Student: The target is the lipopolysaccharide export system protein LptA, from Gammaproteobacteria.

Target sequence: MKPSGNLTHRLLSIMAALLLAGPASAFDLDSDTPIKVSADSARLDDTEGTAIYTGDVELVQGATQLNAERVVLYRSPEGLNRIEASGEPARYRQPAREGEAMTDARARTITWSAAENRLTFERQAVIEQGNNVFRGDIIQYDTVRRVVTAEGGTPSEESSGRVEMVIQPRSSSNPINE

Starting minibinder: SDEEEAALEERLQILEDRMEILRERRAALEEAAAEGGSEEIERRQRETMAEMPAVWLQIIQVEQRLRRVRRRRAQQ

Structure prediction before any mutation:
Amino acid sequence: MKPSGNLTHRLLSIMAALLLAGPASAFDLDSDTPIKVSADSARLDDTEGTAIYTGDVELVQGATQLNAERVVLYRSPEGLNRIEASGEPARYRQPAREGEAMTDARARTITWSAAENRLTFERQAVIEQGNNVFRGDIIQYDTVRRVVTAEGGTPSEESSGRVEMVIQPRSSSNPINE
Amino acid sequence: SDEEEAALEERLQILEDRMEILRERRAALEEAAAEGGSEEIERRQRETMAEMPAVWLQIIQVEQRLRRVRRRRAQQ
Repeated sequence: MKPSGNLTHRLLSIMAALLLAGPASAFDLDSDTPIKVSADSARLDDTEGTAIYTGDVELVQGATQLNAERVVLYRSPEGLNRIEASGEPARYRQPAREGEAMTDARARTITWSAAENRLTFERQAVIEQGNNVFRGDIIQYDTVRRVVTAEGGTPSEESSGRVEMVIQPRSSSNPINE
Repeated sequence: SDEEEAALEERLQILEDRMEILRERRAALEEAAAEGGSEEIERRQRETMAEMPAVWLQIIQVEQRLRRVRRRRAQQ
């Protein structure tokens, strides 16, 4: 006879195993999972340490996906250090994980920084995470913690249920149009 | 491990050798295109242009894994 708590314990064991796998970041350079890119065309600039992909670009690592019209990969002496994607829109998807909703985000420009484990979404930026929707001209997102860490532009009043906003004055930090 | 490091070093050498072949092919195709392009030359340029970034990215990833393995061994 199975005790009434056995199903709950089996579910907890599965959850514990998933927790031991660690967090999935947007792009993990220490992972054995390869980063794969497909595009209509590609060009390597050895001198500048850049690879440029254009046309229906898809960059994938496991279930994490970035789609854009143009993607530029930058190399430094320490390895791949930056990914810049642009499109109308560029789109980023990070799969759901136990306890964490799927992240689905878009902007005209998406930049990933390896050193900071950060995605920056610029121009018409929208990040959807569960019932949370973040909107702004610029949004910074920590890919390991799966949280918005900074946001610029006018606060959004729009909601698909619940809206969380972090406001950072962009004009005070942008000397070009002051 | 020693075996993991040696395998990564061998893979890196294979990829570096492939990249050199691709650079030579790129140069030859660029010269041929300058003398008069064709649909076949353009197709081969596209194939070479596509493969070079893919090999380049693989080199970067192998180098990162190799640094990680060496870092672990240095900490022992």

Tutor: All structures and binding effects here are computed predictions, not measurements.

Student: What does R26V+M52I do to the binder?

Tutor: Predicted affinity is far lower than for the starting design, our incumbent. In the first helix, R26 forms a salt bridge with target D46, while M52 in the second rests against target L44. Valine cannot keep that charge pair, and isoleucine branches close to the backbone, unlike flexible methionine. The mutant has no reliable docking position, and either change could be responsible.

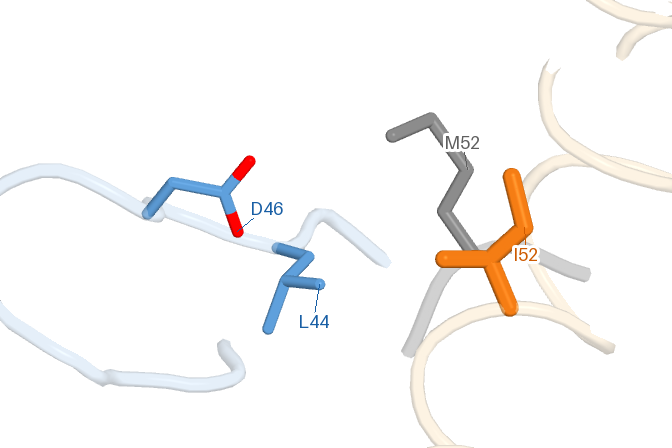
M52I near target L44 and D46, with the old side chain gray, the new one orange and target residues blue. Throughout, dashed lines are the polar contacts of just the one model drawn; some don't hold up in repeat predictions, and the text doesn't count them.

Student: How about R23K+R67M?

Tutor: It scores below the incumbent. Binder R23 also pairs with target D46, but lysine only grazes it. M67 still leans on target E78 without arginine's hydrogen bond to that backbone, and binder M19 loses contact with target L44. Keeping a positive charge evidently need not keep a salt bridge.

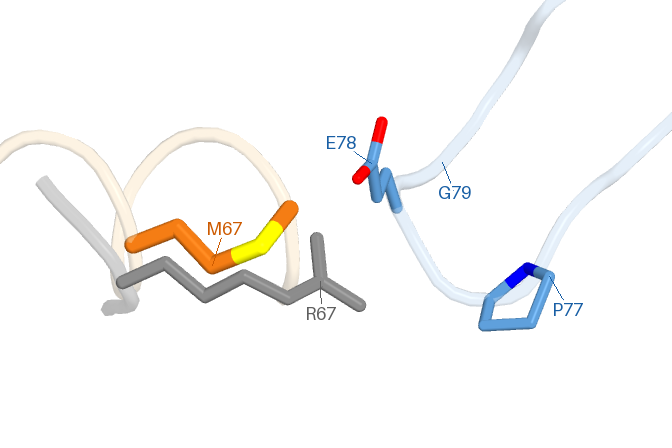
R67M beside target P77, E78 and G79.

Student: And R65K+R67M?

Tutor: Predicted affinity is about the same, so the incumbent stays. The binder's salt bridge from position 65 to target D32 fades to a faint contact, and M67 again gives up the hydrogen bond to target E78. Since R67M is tolerated here, R23K is the likelier cause of the previous loss, though neither is tested alone.

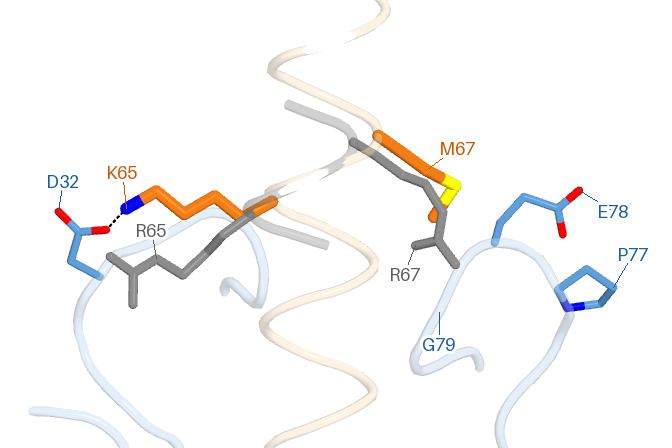
R65K and R67M with target D32, P77, E78 and G79.

Student: What happens with M19L+L57D?

Tutor: The modelled interface deteriorates. Binder L19 still meets target L44, but D57 trades leucine's hydrophobic contacts with target I35 and L73 for a hydrogen bond to target Y53, and the binder shifts. Placing a charge among nonpolar side chains is the probable cost, even though binder E16 gains a salt bridge to target R75.

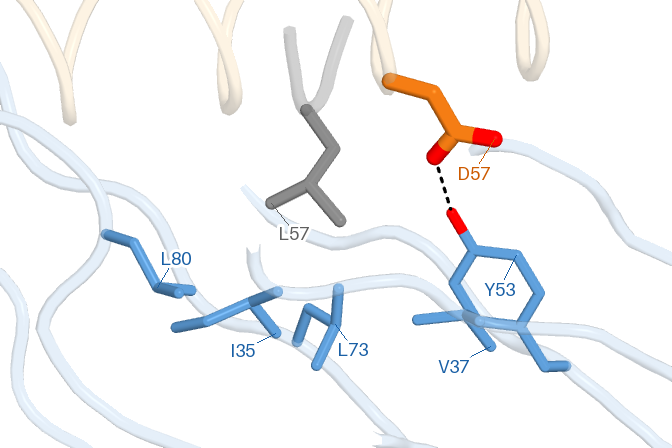
L57D among target I35, V37, Y53, L73 and L80.

Student: Where does R23N+W56Q land?

Tutor: Far below the incumbent in predicted affinity. Binder W56 lies across target L44, G49, T50, A51, L73 and R75, a broad patch that a smaller, polar glutamine would cover poorly. Asparagine at 23 also removes a charge facing target D46. No dependable arrangement emerges, so the two effects cannot be separated.

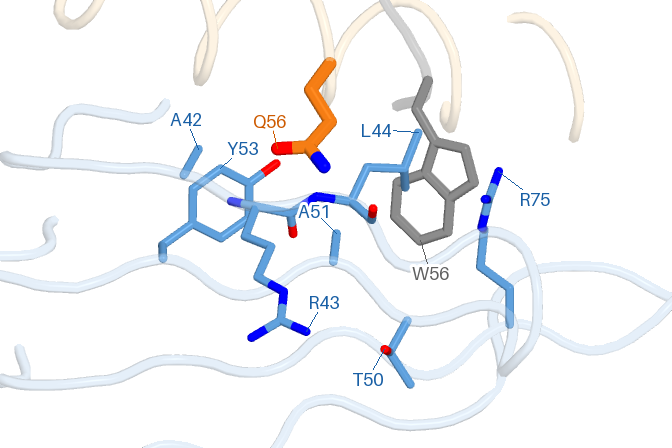
W56Q with target A42, R43, L44, T50, A51, Y53 and R75.

Student: What about M52S+R71K?

Tutor: This mutant is predicted to bind more weakly. The binder's short S52 hardly reaches target L44, where methionine makes a solid contact. K71 forms a salt bridge with target D30, which R71 only brushes. I infer that the lost hydrophobic contact outweighs the new charge pair.

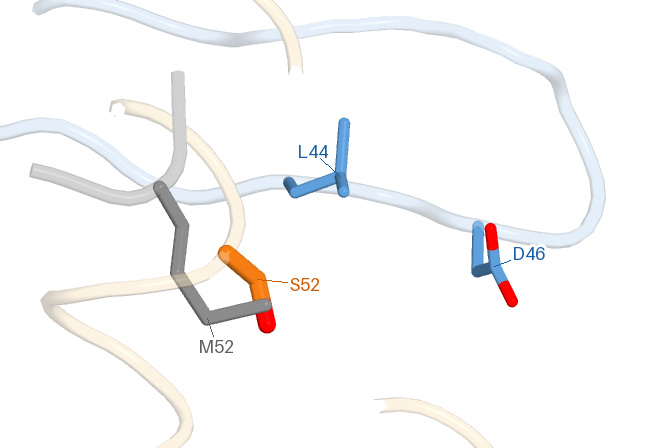
M52S near target L44 and D46.

Student: And W56M by itself?

Tutor: Predicted affinity is lower. Methionine keeps the binder in touch with target L44, G49, T50 and R75, but not A51 or L73, and binder P53 comes away from target L44. Being hydrophobic seems insufficient here: a flexible chain probably covers this surface less well than a flat ring.

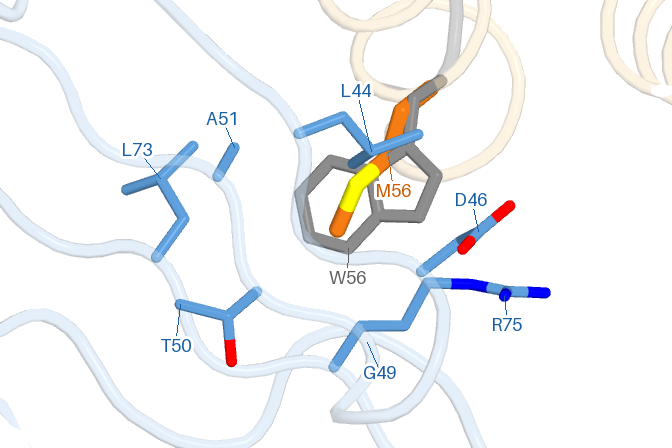
W56M against target L44, G49, T50, A51, L73 and R75.

Student: What does the charge reversal E63R do?

Tutor: It scores below the incumbent. Binder E63 forms a salt bridge with target R75, whereas R63 finds no lasting partner, and binder M19 also leaves target L44. This single change suggests that the target's arginine favors an opposite charge across from it.

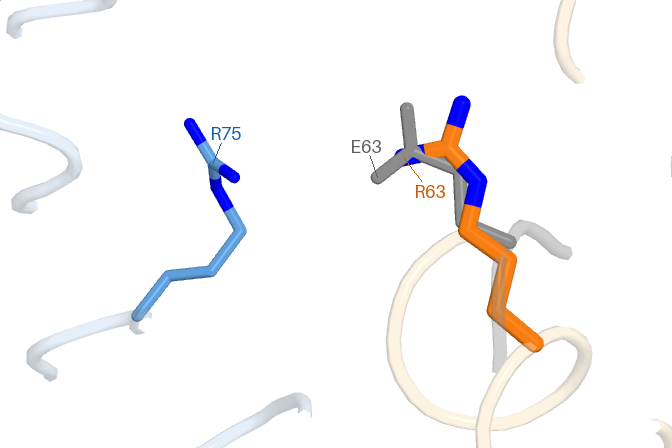
E63R opposite target R75.

Student: How does R23N+I60Y fare?

Tutor: The mutant is predicted to bind much more weakly, with no trustworthy placement on the target. Binder I60 fits against target R75, G79 and L80, where tyrosine may be too bulky. But R23N also appears in an earlier mutant that fails to dock, so losing the bridge to target D46 could contribute to both.

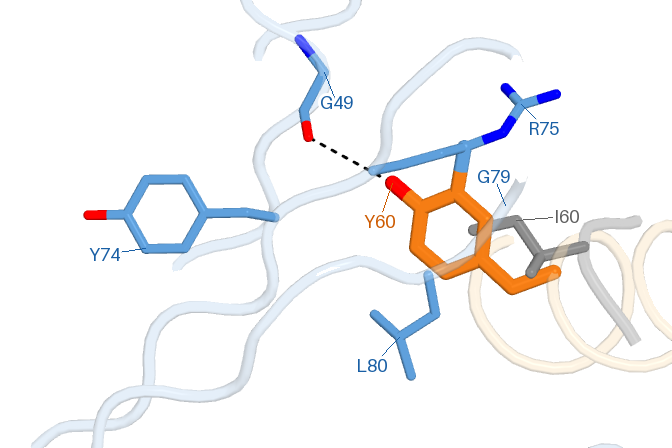
I60Y near target G49, Y74, R75, G79 and L80.

Student: What about M49E?

Tutor: The modelled interface improves, and this mutant becomes the incumbent. Binder M49 only skims target A42 and R43, and E49 only skims A42. An acid near target R43 could be electrostatically favorable, but no salt bridge appears, so the contacts do not explain the gain.

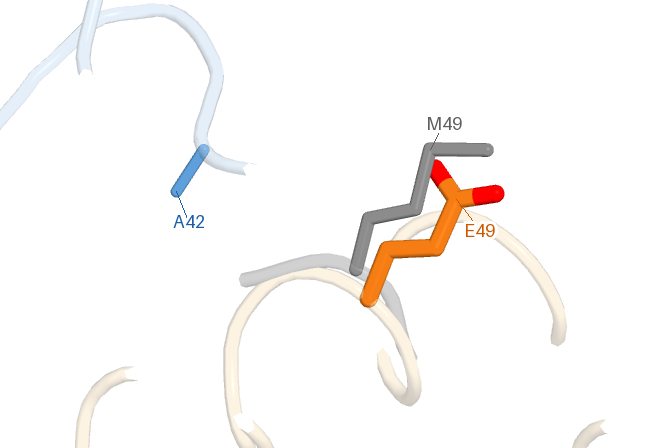
M49E beside target A42.

Student: With E49 carried forward, what does R68H do?

Tutor: It scores level with the incumbent, which stays. Binder R68 lies against target D30, hydrogen-bonds to its backbone and forms a salt bridge with target D32. Histidine keeps only a light touch on D30. Those interactions look substantial, yet seem dispensable, perhaps because charged groups on an exposed loop are also well satisfied by water.

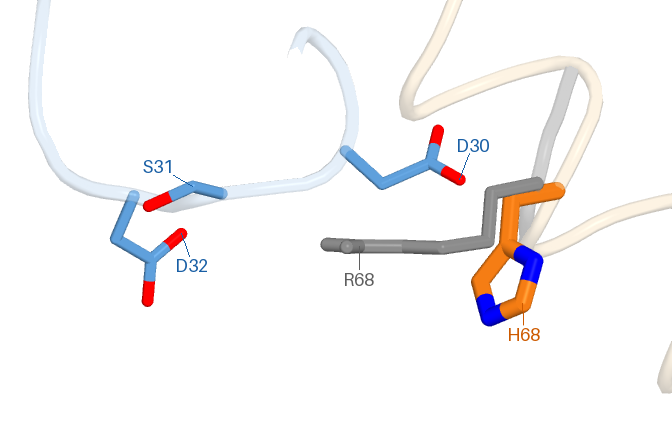
R68H by target D30, S31 and D32.

Student: And P53H?

Tutor: Predicted affinity is much lower. Like proline, binder H53 contacts target A42, R43, L44 and Y53, and it adds a hydrogen bond to Y53. Further along the binder's helix, however, L57 loses target L73, I60 loses target G79, and Q61 exchanges its backbone hydrogen bond to target I35 for one to T33. The larger ring may keep the helix from seating closely.

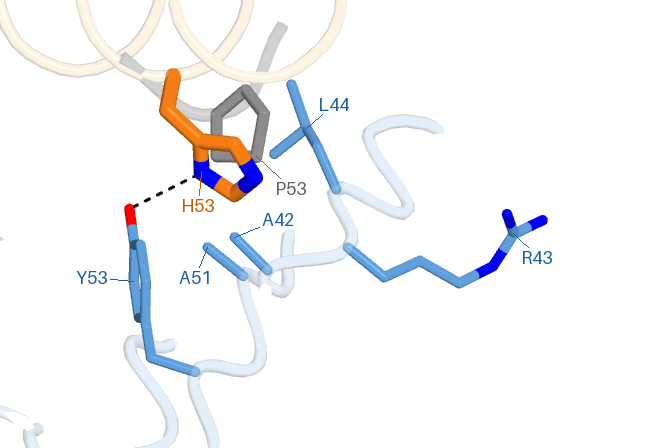
P53H among target A42, R43, L44, A51 and Y53.

Student: What comes of P53R+R68H?

Tutor: It scores far below the incumbent, and no convincing complex forms. Because R68H alone is neutral, P53R is the likely cause. A long, positive side chain would crowd the spot that compact proline occupies, right beside the target's own positive R43.

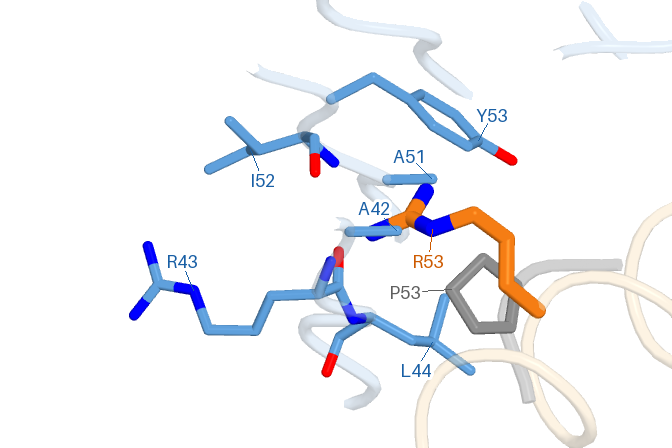
P53R, laid onto the earlier design's pose, with target A42, R43, L44, A51, I52 and Y53.

Student: How about I59T+R71K?

Tutor: Predicted affinity is essentially unchanged, and the incumbent remains. Binder I59 has only a glancing contact with target R75, which threonine gives up. At binder position 71, neither arginine nor lysine holds a steady contact in this comparison, so there seems little to lose.

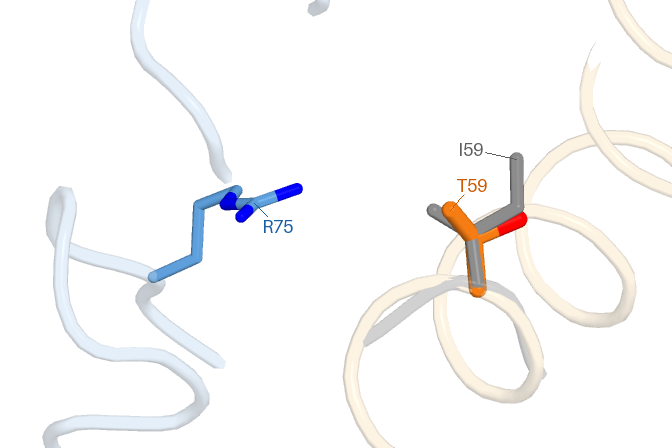
I59T near target R75.

Student: What does W56F+I59E give?

Tutor: The modelled interface deteriorates. Binder F56 reaches the same target residues as tryptophan, and E59 gains a salt bridge to target R75. But the binder shifts, with its P53 leaving target L44 and Y53 and its L57 leaving target I35. The new bridge may come at the expense of hydrophobic fit, though neither change is isolated.

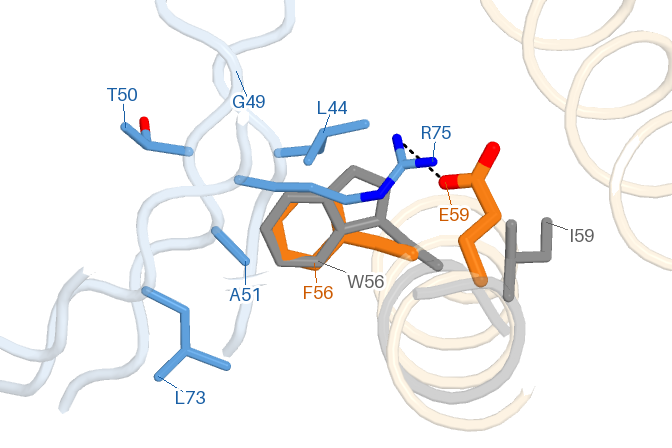
W56F and I59E with target L44, G49, T50, A51, L73 and R75.

Student: And P53I+I60S?

Tutor: That pair is predicted to bind more weakly. Binder I53 keeps target L44 and Y53 and gains A51, but loses A42 and R43. Binder S60 still touches target R75, but replaces the packing against G79 and L80 with a hydrogen bond to the L80 backbone. The binder moves, and its R26 leaves target D46 for a repulsive spot near R43. More bulk at 53 or less at 60 could each upset the fit.

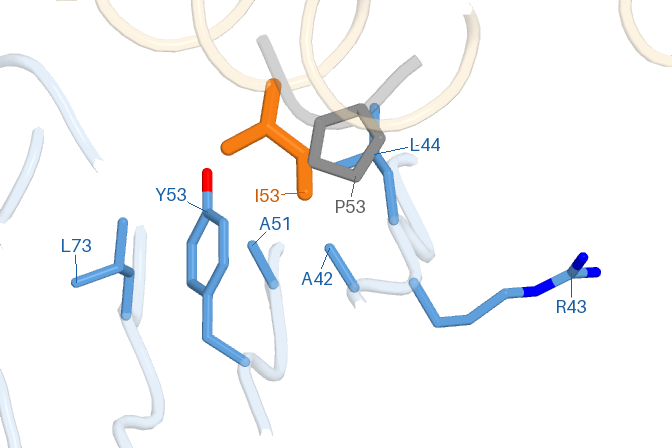
P53I among target A42, R43, L44, A51, Y53 and L73.

Student: What about the conservative pair I60V+R68K?

Tutor: Predicted affinity is lower. Binder V60 retains target R75, G79 and L80, while K68 keeps the backbone hydrogen bond and moves its salt bridge from target D32 to D30. Binder M19 loses target L44. The contacts offer no clear explanation, but since position 68 tolerates histidine, I suspect that valine fills its space less fully.

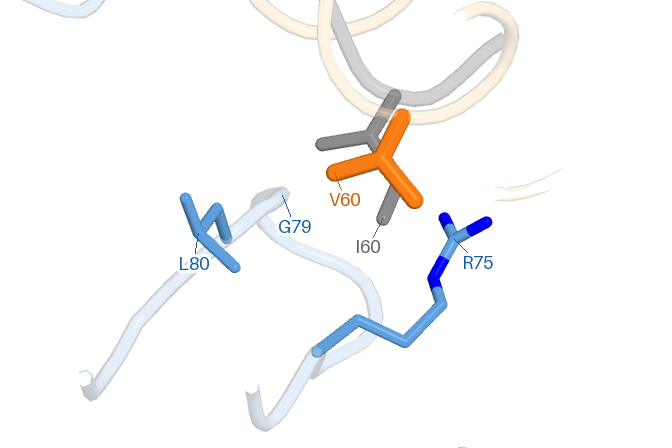
I60V against target R75, G79 and L80.

Student: How does W56F+Q61N do?

Tutor: It is predicted to bind more tightly and becomes the incumbent. Binder F56 keeps tryptophan's contacts except target L73. The shorter N61 no longer lies against target I35, but still hydrogen-bonds to its backbone and touches target P34. Binder P53 loses target L44 and Y53, while L57 swaps target L73 for V37, I59 settles against target R75, and E16 forms a salt bridge with that arginine. Since W56F scores below the incumbent when paired with I59E, its effect may depend on its partner, and neither change earns the credit alone.

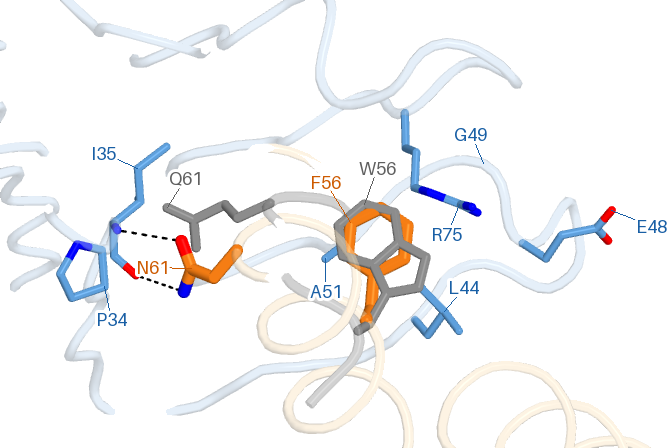
W56F and Q61N with target P34, I35, L44, E48, G49, A51 and R75.

Student: Which design is best overall?

Tutor: The one carrying M49E+W56F+Q61N. It scores far above the start, with a confidently predicted interface.

Final sequence: SDEEEAALEERLQILEDRMEILRERRAALEEAAAEGGSEEIERRQRETEAEMPAVFLQIINVEQRLRRVRRRRAQQ

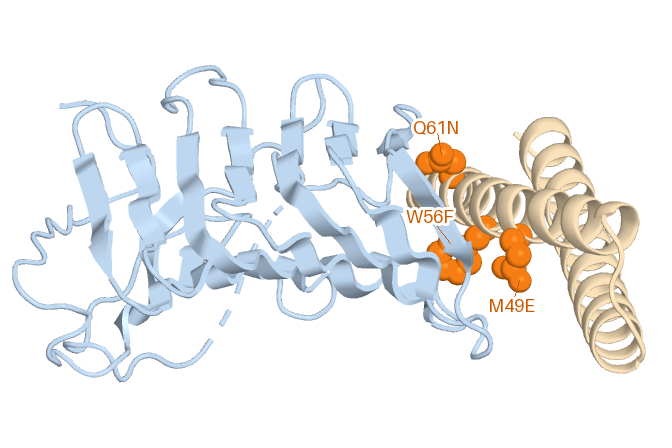
The whole final complex, with the target pale blue, the binder pale orange and side chains that differ from the start as orange spheres.

Student: What does this target want from a binder?

Tutor: The predictions favor a helix with closely fitted, nonpolar side chains against the target's strands. On the binder, that means an aromatic ring at 56 over target L44 and G49 to A51, compact proline at 53 by target A42 and R43, leucine at 57 against target I35 and V37, and isoleucine at 60 by target L80. Binder M52 and M19 cover target L44, although the evidence for them, and for 57 and 60, comes from paired changes.

Around that core, they favor an acid at binder 63 facing target R75, arginines at 23 and 26 toward target D46, and glutamate at 49 for reasons the contacts leave open. Asparagine at 61, bonded to the backbone of target I35, does well together with F56. The binder's arginines at 65, 67, 68 and 71 complement the target's acidic loops but appear more replaceable.

The predictions argue against bulk at 53, a non-aromatic residue at 56, a charge at 57, shrinking 52, resizing 60 and a positive charge at 63. An added hydrogen bond or salt bridge does not appear to make up for disturbing the hydrophobic fit.